# Minibinder variants against a bacteriophage SP-beta YorD domain-containing protein

The target is a bacteriophage SP-beta YorD domain-containing protein from Schleiferilactobacillus harbinensis.

Target sequence: MADNELKKVYRTYQTIRPDGTYFALMYWPPDVEVVHPYTTDPIPDELKAKLPFYDWSQLKWIDGSADTLKLQLSQLAAGLKSTGQTAATANTTATDAKTAAEGASSQAEQLQAALLEISDLVLSSTIAKDDTNPVEGGTK

Starting minibinder: SVEIYPLKSKDYDYLLVEITSDDGKRLTEVDITRAVVANVGLSPEYRGFEPMMVNRDNDTTVFVLLRKKKPPN

Co-folded model of the target and the binder:
Amino acid sequence: MADNELKKVYRTYQTIRPDGTYFALMYWPPDVEVVHPYTTDPIPDELKAKLPFYDWSQLKWIDGSADTLKLQLSQLAAGLKSTGQTAATANTTATDAKTAAEGASSQAEQLQAALLEISDLVLSSTIAKDDTNPVEGGTK
Amino acid sequence: SVEIYPLKSKDYDYLLVEITSDDGKRLTEVDITRAVVANVGLSPEYRGFEPMMVNRDNDTTVFVLLRKKKPPN
Repeated sequence: MADNELKKVYRTYQTIRPDGTYFALMYWPPDVEVVHPYTTDPIPDELKAKLPFYDWSQLKWIDGSADTLKLQLSQLAAGLKSTGQTAATANTTATDAKTAAEGASSQAEQLQAALLEISDLVLSSTIAKDDTNPVEGGTK
Repeated sequence: SVEIYPLKSKDYDYLLVEITSDDGKRLTEVDITRAVVANVGLSPEYRGFEPMMVNRDNDTTVFVLLRKKKPPN
């Protein structure tokens, strides 16, 4: 049990808890491996009066308030704007690429449907037995 | 409600049990014990796990850590 020292561990949450926080503080034996969604990274002092949220993509605590996140997005948008016409062209190109990707996905779906239709016609003329069912997933 | 999270260690298997009050009332020691017995103590897949510590986060959330010695390699 507490045979030595315990280490401070935060359980991180991605959805606000009923107590209005994104974490729970606990203390673990030092031999326990700390992996997602737990961290030993301390909450920085500047965030203690705010809404600490552990961002797993940055591996650090950030302010989880909506206003802070909106400000970060604003600053990124302003940075992109500073590249002038190239940034505007890139956004248009990205939109066109997205539309093309959606079209390619739709075409892939149409081809898949056509292949299934052809396969069905072949199967209809030569009845073949297929007994394989999906294995059910585990439940706890 | 109860959630069970396995944790890794060299010499032990650990279970972290998160107990959350469904009605917003404070979890009593009886509530905590009952939850651990029902979800771990009576479960054949968790045989041998013994509670070693309780961390109360707040009135409605409590974590119980259990451990079981791993068999020798």

All structures and binding outcomes here are computed predictions, and none is a measurement.

## 1. L7F and N58R

Within the binder, the L7F and N58R swaps lower predicted affinity relative to the starting design, which remains the baseline. L7, on strand 1, lies against target W28 and V32, while N58, on strand 3, hydrogen-bonds to target D19. The variant cannot be placed reliably. Phenylalanine may crowd the leucine's site, but the two effects are inseparable here.

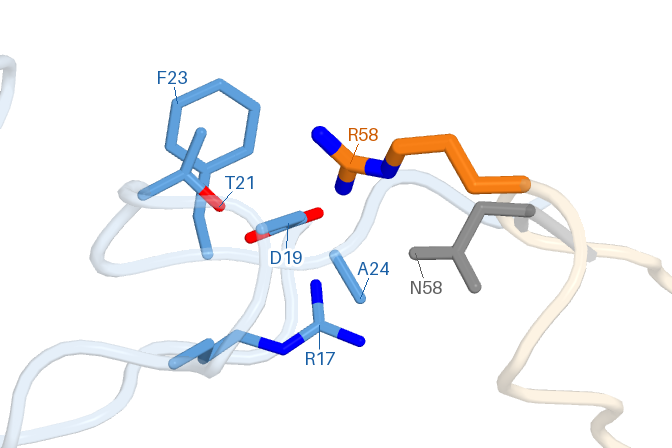
N58R overlaid on the baseline pose near target R17 and D19, with the old side chain gray, the new one orange and target residues blue. Dashes in these pictures mark polar contacts in a single prediction; the text follows the consensus of the predictions, so the two can differ.

## 2. Y14F and E18P

Y14F and E18P on binder strand 2 likely make a poorer binder than the baseline. Y14 touches target P29, D31 and V32 and hydrogen-bonds to D31; E18 hydrogen-bonds to target Y13. The swaps remove both bonding groups, and proline could also distort the strand. The variant's pose is uncertain.

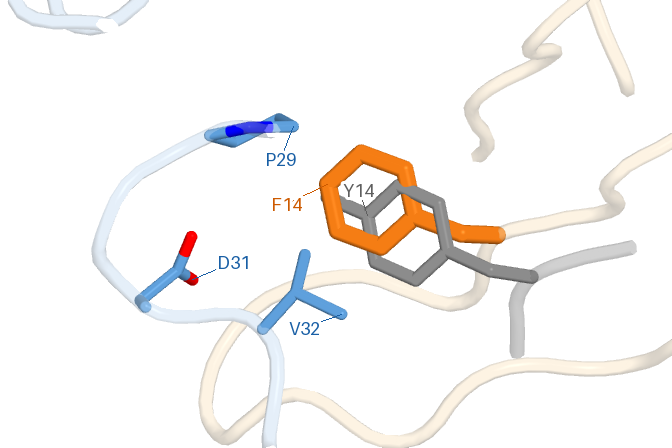
Y14F beside target P29, D31 and V32.

## 3. M53L

With M53L, on binder strand 3, predicted binding gets better. Methionine rests against target L6, and leucine keeps that contact while adding target P29. Its branched, less flexible side chain may fit this nonpolar spot more snugly. L53 joins the baseline.

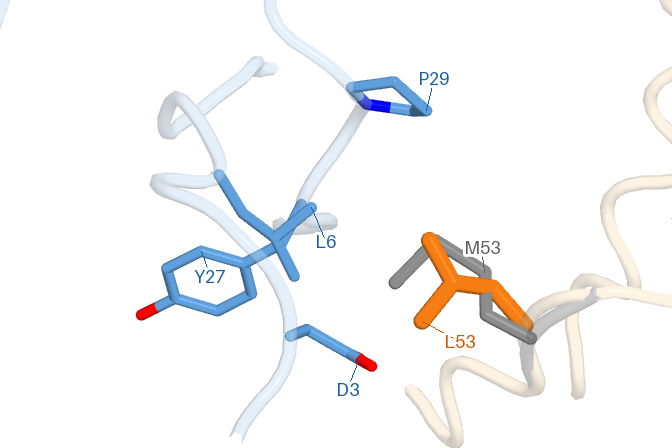
M53L near target L6 and P29, with the old binder overlaid on the new pose.

## 4. Y5W and L16M

Variant Y5W/L16M is modelled as an improved binder. On strand 1, Y5 only grazes target R11 and Y38, whereas W5 lies against P37 and Y38, plausibly helped by its broader ring. On strand 2, residue 16 trades target M26 and Y38 for W28.

Elsewhere, binder E3 gains a salt bridge to target R11, E18 settles against R11, and L7 reaches Y38. Binder K8 and Y14 lose packing with target E33 and P29, respectively. Neither swap can take sole credit, and both carry forward.

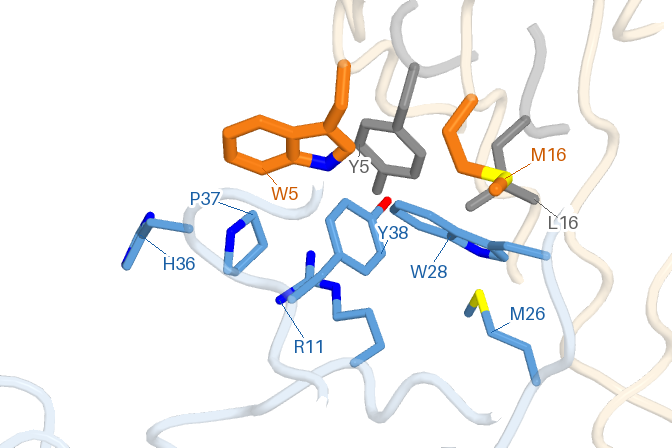
L16M and Y5W among target M26, W28, P37 and Y38.

## 5. E18S and L65M

Together, E18S and L65M decrease the binder's expected affinity. E18 has a salt bridge to target R11 and a hydrogen bond to Y38, while the short, neutral serine makes no lasting contact. On strand 4, M65 keeps leucine's contact with target P29 and adds W28.

Binder M16 gains target M26, but E3 loses its bridge to R11 and W5 leaves P37 and Y38. These losses appear to outweigh the added packing, and the baseline stands.

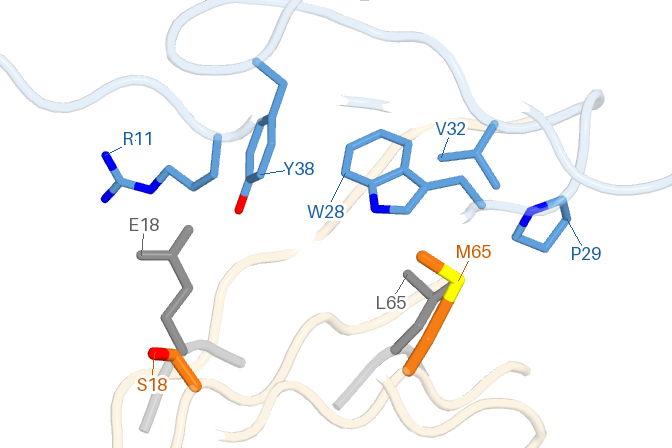
L65M and E18S with target R11, W28, P29 and Y38.

## 6. L53N

L53N in the binder is likely a step down from the baseline. L53 now only brushes target Y27, W28 and P29, and asparagine holds no consistent contact. Binder Y14 loses packing with target D31. Binder E18 gives up its packing with R11 and bond to Y38 for a bond to Y13, while M16 gains target M26. Position 53 seems to favor a nonpolar side chain, although its light contacts explain little.

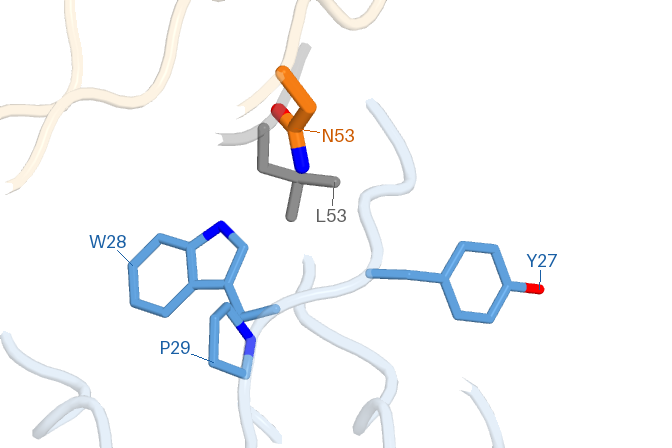
L53N beside target Y27, W28 and P29.

## 7. Y14L and M16Q

When it comes to Y14L and M16Q, predicted binding gets much worse. Binder Y14 hydrogen-bonds to target D31 and touches V32, while M16 leans on W28. Leucine lacks the ring and hydroxyl, and glutamine brings a polar amide to an aromatic surface. Either could explain why no dependable pose emerges.

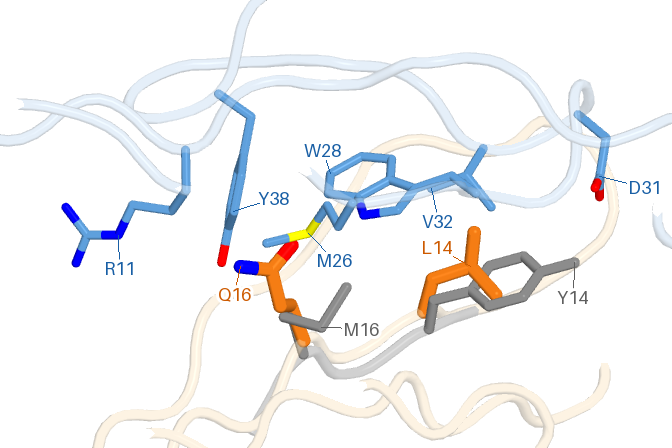
Y14L and M16Q overlaid on the baseline pose near target W28, D31 and V32.

## 8. L7T and K8Q

Variant L7T/K8Q behaves as a stronger binder in the prediction. L7's nonpolar contacts with target W28, V32 and Y38 give way to a hydrogen bond from T7 to the backbone of target E33. Next along strand 1, Q8 retains K8's backbone-to-backbone bond with E33.

Binder E18 shifts its packing from target R11 to Y13 and hydrogen-bonds there, while Y14 lets go of target D31. Threonine suits strands and may secure this edge, though its contribution is not isolated. Both swaps enter the baseline.

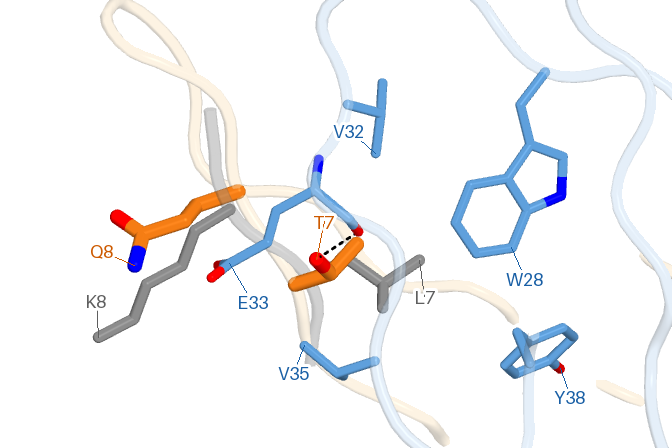
L7T and K8Q near target W28, V32 and E33.

## 9. T7Y and E18L

The binder's T7Y and E18L swaps sharply reduce its computed affinity. Tyrosine replaces the small residue bonded to target E33's backbone, and leucine cannot reproduce E18's salt bridge to target R11 or hydrogen bond to Y13. The pose becomes unreliable. As with L7F, a ring at position 7 may be too bulky, but neither is tested alone.

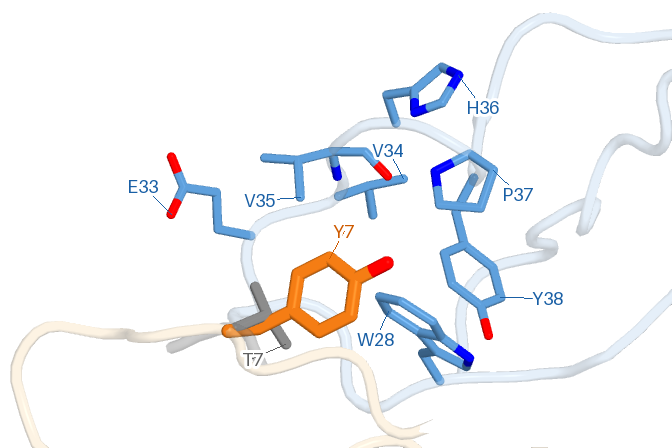
T7Y overlaid on the baseline pose near target W28, E33 and Y38.

## 10. E3D and Y14Q

E3D and Y14Q likely give a far poorer binder than the baseline. E3, on strand 1, forms a salt bridge with target R11, and Y14 rests on target V32. Aspartate keeps the charge but shortens its reach, while glutamine removes the aromatic surface. With no trustworthy pose, both explanations remain open.

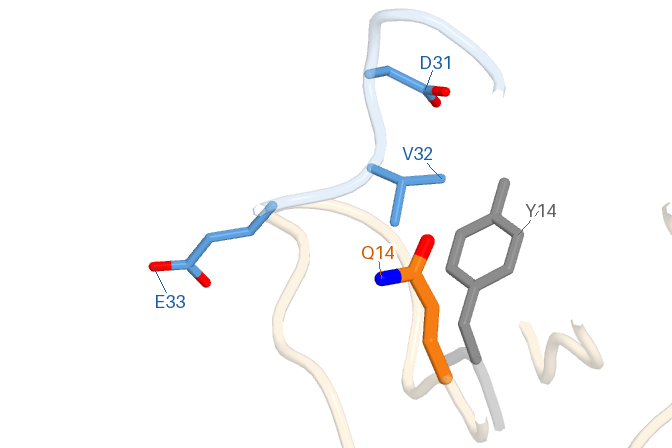
Y14Q beside target D31, V32 and E33.

## 11. F63Y and L65Y

With F63Y and L65Y on binder strand 4, expected binding falls steeply. F63 nestles against target R11, A24 and M26, and L65 against P29. The variant has no well-defined placement. An added hydroxyl at 63 could be buried without a partner, and a ring at 65 could crowd the proline.

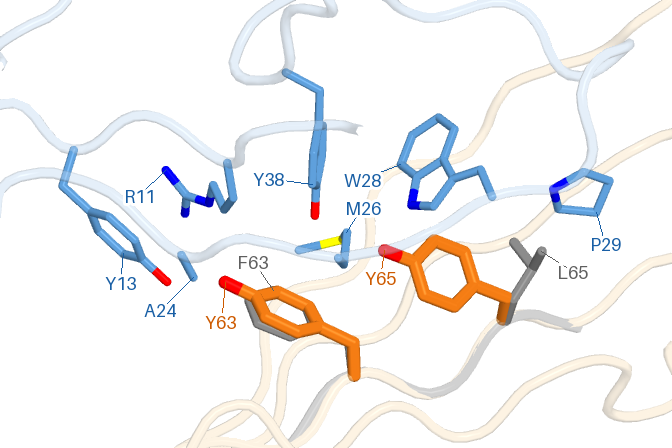
F63Y and L65Y overlaid on the baseline pose near target R11, A24, M26 and P29.

## 12. E18S and T61N

Variant E18S/T61N is predicted to be a compromised binder. Serine again makes no sustained contact, giving up E18's links to target R11 and Y13. On strand 4, T61 hydrogen-bonds to target R17, whereas N61 merely skims Y13 and R17. Both swaps lose polar interactions, so either may contribute.

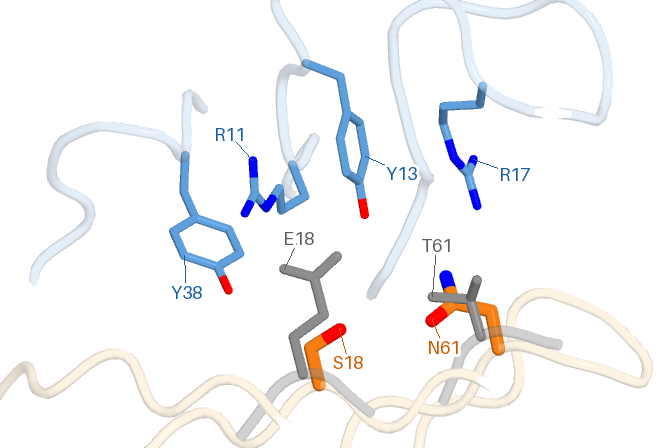
E18S and T61N with target R11, Y13 and R17.

## 13. W5Y and N58R

Within the binder, W5Y and N58R lower modelled affinity. Y5 keeps tryptophan's contacts with target P37 and Y38, but meets R11 through a hydrogen bond instead of packing. N58 is hardly in contact with target R17 and D19, while R58 forms a salt bridge to D19.

Meanwhile, binder T61 loses its bond to target R17, and E18 its packing with Y13. The new polar links apparently do not make up for the lost contacts.

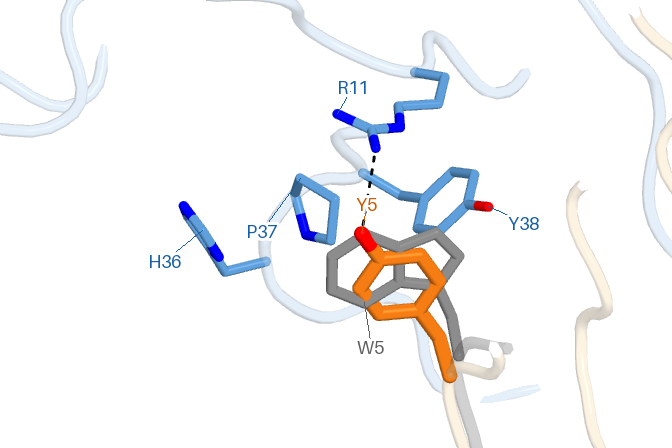
W5Y beside target R11, P37 and Y38.

## 14. S9Y and N55L

S9Y and N55L likely leave the binder well below the baseline. S9, in a loop, touches target D31. N55, on strand 3, lies against target M26 and hydrogen-bonds to the backbone of Y27. Leucine's side chain cannot make such a bond, and tyrosine may overfill the loop site. The variant's position on the target is unresolved.

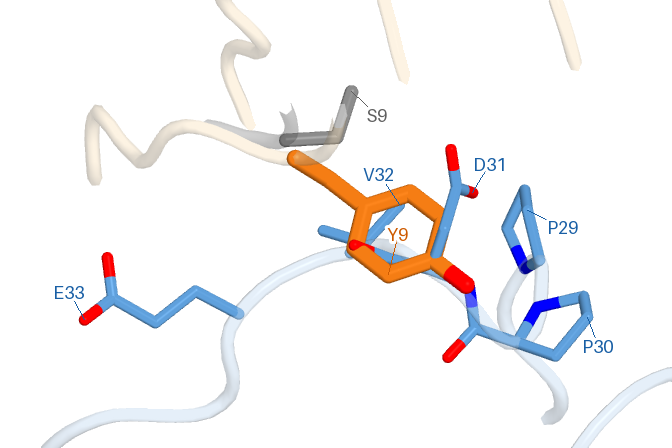
S9Y overlaid on the baseline pose near target P29, D31 and V32.

## 15. W5R and M16L

For W5R and M16L, predicted binding gets worse. R5 still lies along target P37 and Y38 but brings a positive charge close to R11, where tryptophan had packed. L16 touches target W28 and Y38 just as M16 does, and binder E18 loses packing with target Y13. Repulsion is a plausible cause, though a cost from leucine cannot be excluded.

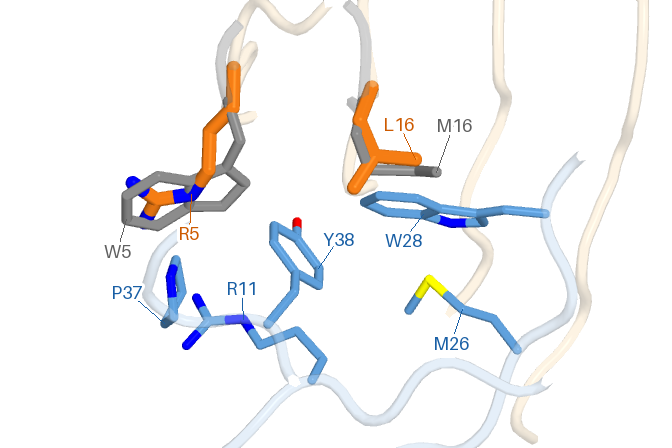
W5R and M16L among target R11, W28, P37 and Y38.

## 16. S9N

Variant S9N is computed to bind about as well as the baseline. Asparagine preserves the binder loop's contact with target D31 and adds a hydrogen bond to it. Competition from water may leave that bond little net value. The baseline keeps S9.

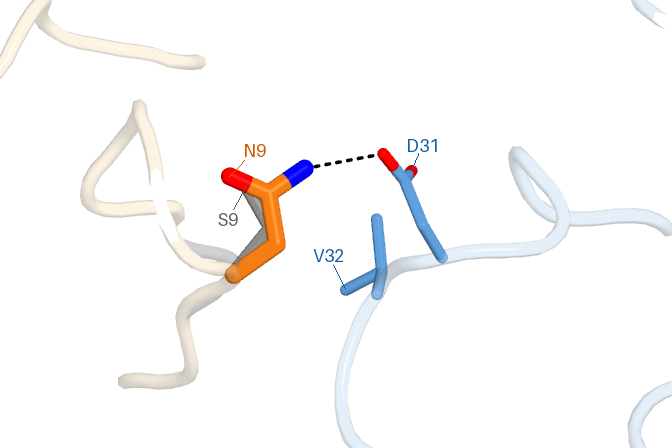
S9N beside target D31 and V32.

## 17. L65V

The binder's L65V swap decreases its predicted affinity. Leucine reaches target P29, but the shorter valine has no persistent contact. Binder Y14 picks up P29, while N55 loses packing with target M26. This single swap suggests that position 65 needs enough reach as well as nonpolar character.

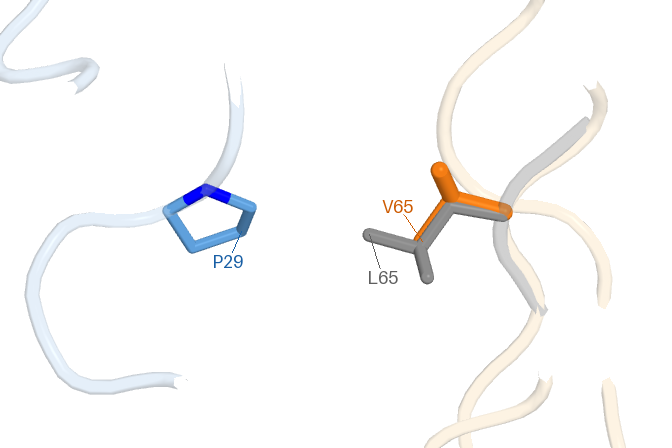
L65V beside target P29.

## 18. E18K and L65H

E18K and L65H likely make a much weaker binder than the baseline. Lysine reverses the charge that pairs binder E18 with target R11, beside Y13. Histidine replaces leucine with a polar ring at target P29. No convincing pose results, so repulsion and poor packing are both only inferred.

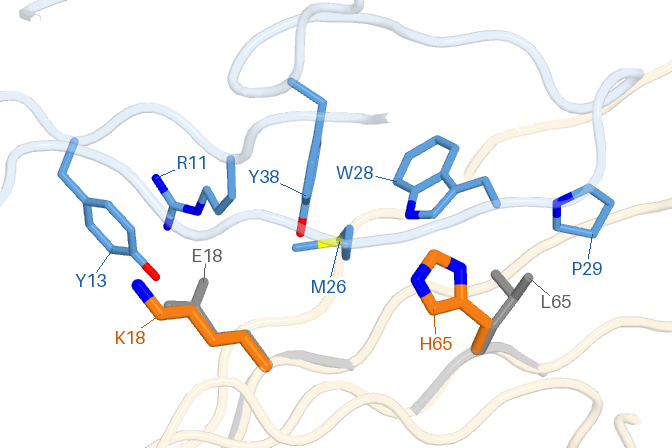
E18K and L65H overlaid on the baseline pose near target R11, Y13 and P29.

## The resulting design

The best design is variant 8, carrying Y5W, L7T, K8Q, L16M and M53L. It is predicted to bind far better than the start, with a confidently modelled interface.

Final sequence: SVEIWPTQSKDYDYLMVEITSDDGKRLTEVDITRAVVANVGLSPEYRGFEPMLVNRDNDTTVFVLLRKKKPPN

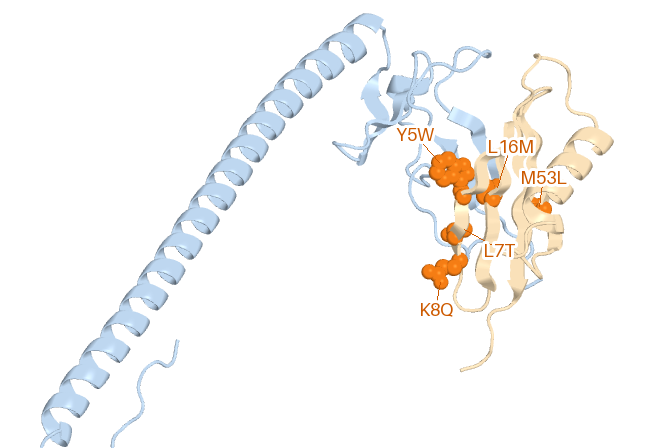
The final complex, with the target pale blue, the binder pale orange and side chains that differ from the start as orange spheres.

## What the target wants from a binder

The predictions favor a binder sheet combining nonpolar packing with well-placed polar groups. Binder W5 covers target R11, P37 and Y38, M16 meets W28 and Y38, and Y14 meets V32. Binder F63 lies against target R11, A24 and M26, while L65 reaches P29. Leucine is also preferred at binder position 53, despite little direct contact.

Around this packing, the favored design presents glutamates at 3 and 18 to target R11, with E18 also bonding to Y13. Binder D57 and T61 engage target R17, although D57 also sits near the like-charged D19. Binder T7, Q8 and N55 hydrogen-bond to the target backbone, the first two at E33 and the last at Y27. Binder position 9 accepts serine or asparagine beside target D31.

The predictions argue against positive charge near target R11, replacing binder E18 or Y14, rings at 7 or 65, a shorter side chain at 65 and asparagine at 53. Only the last two rest on single swaps; the others are inferred from pairs. An added hydrogen bond or salt bridge does not guarantee better predicted binding, especially when neighboring contacts are lost.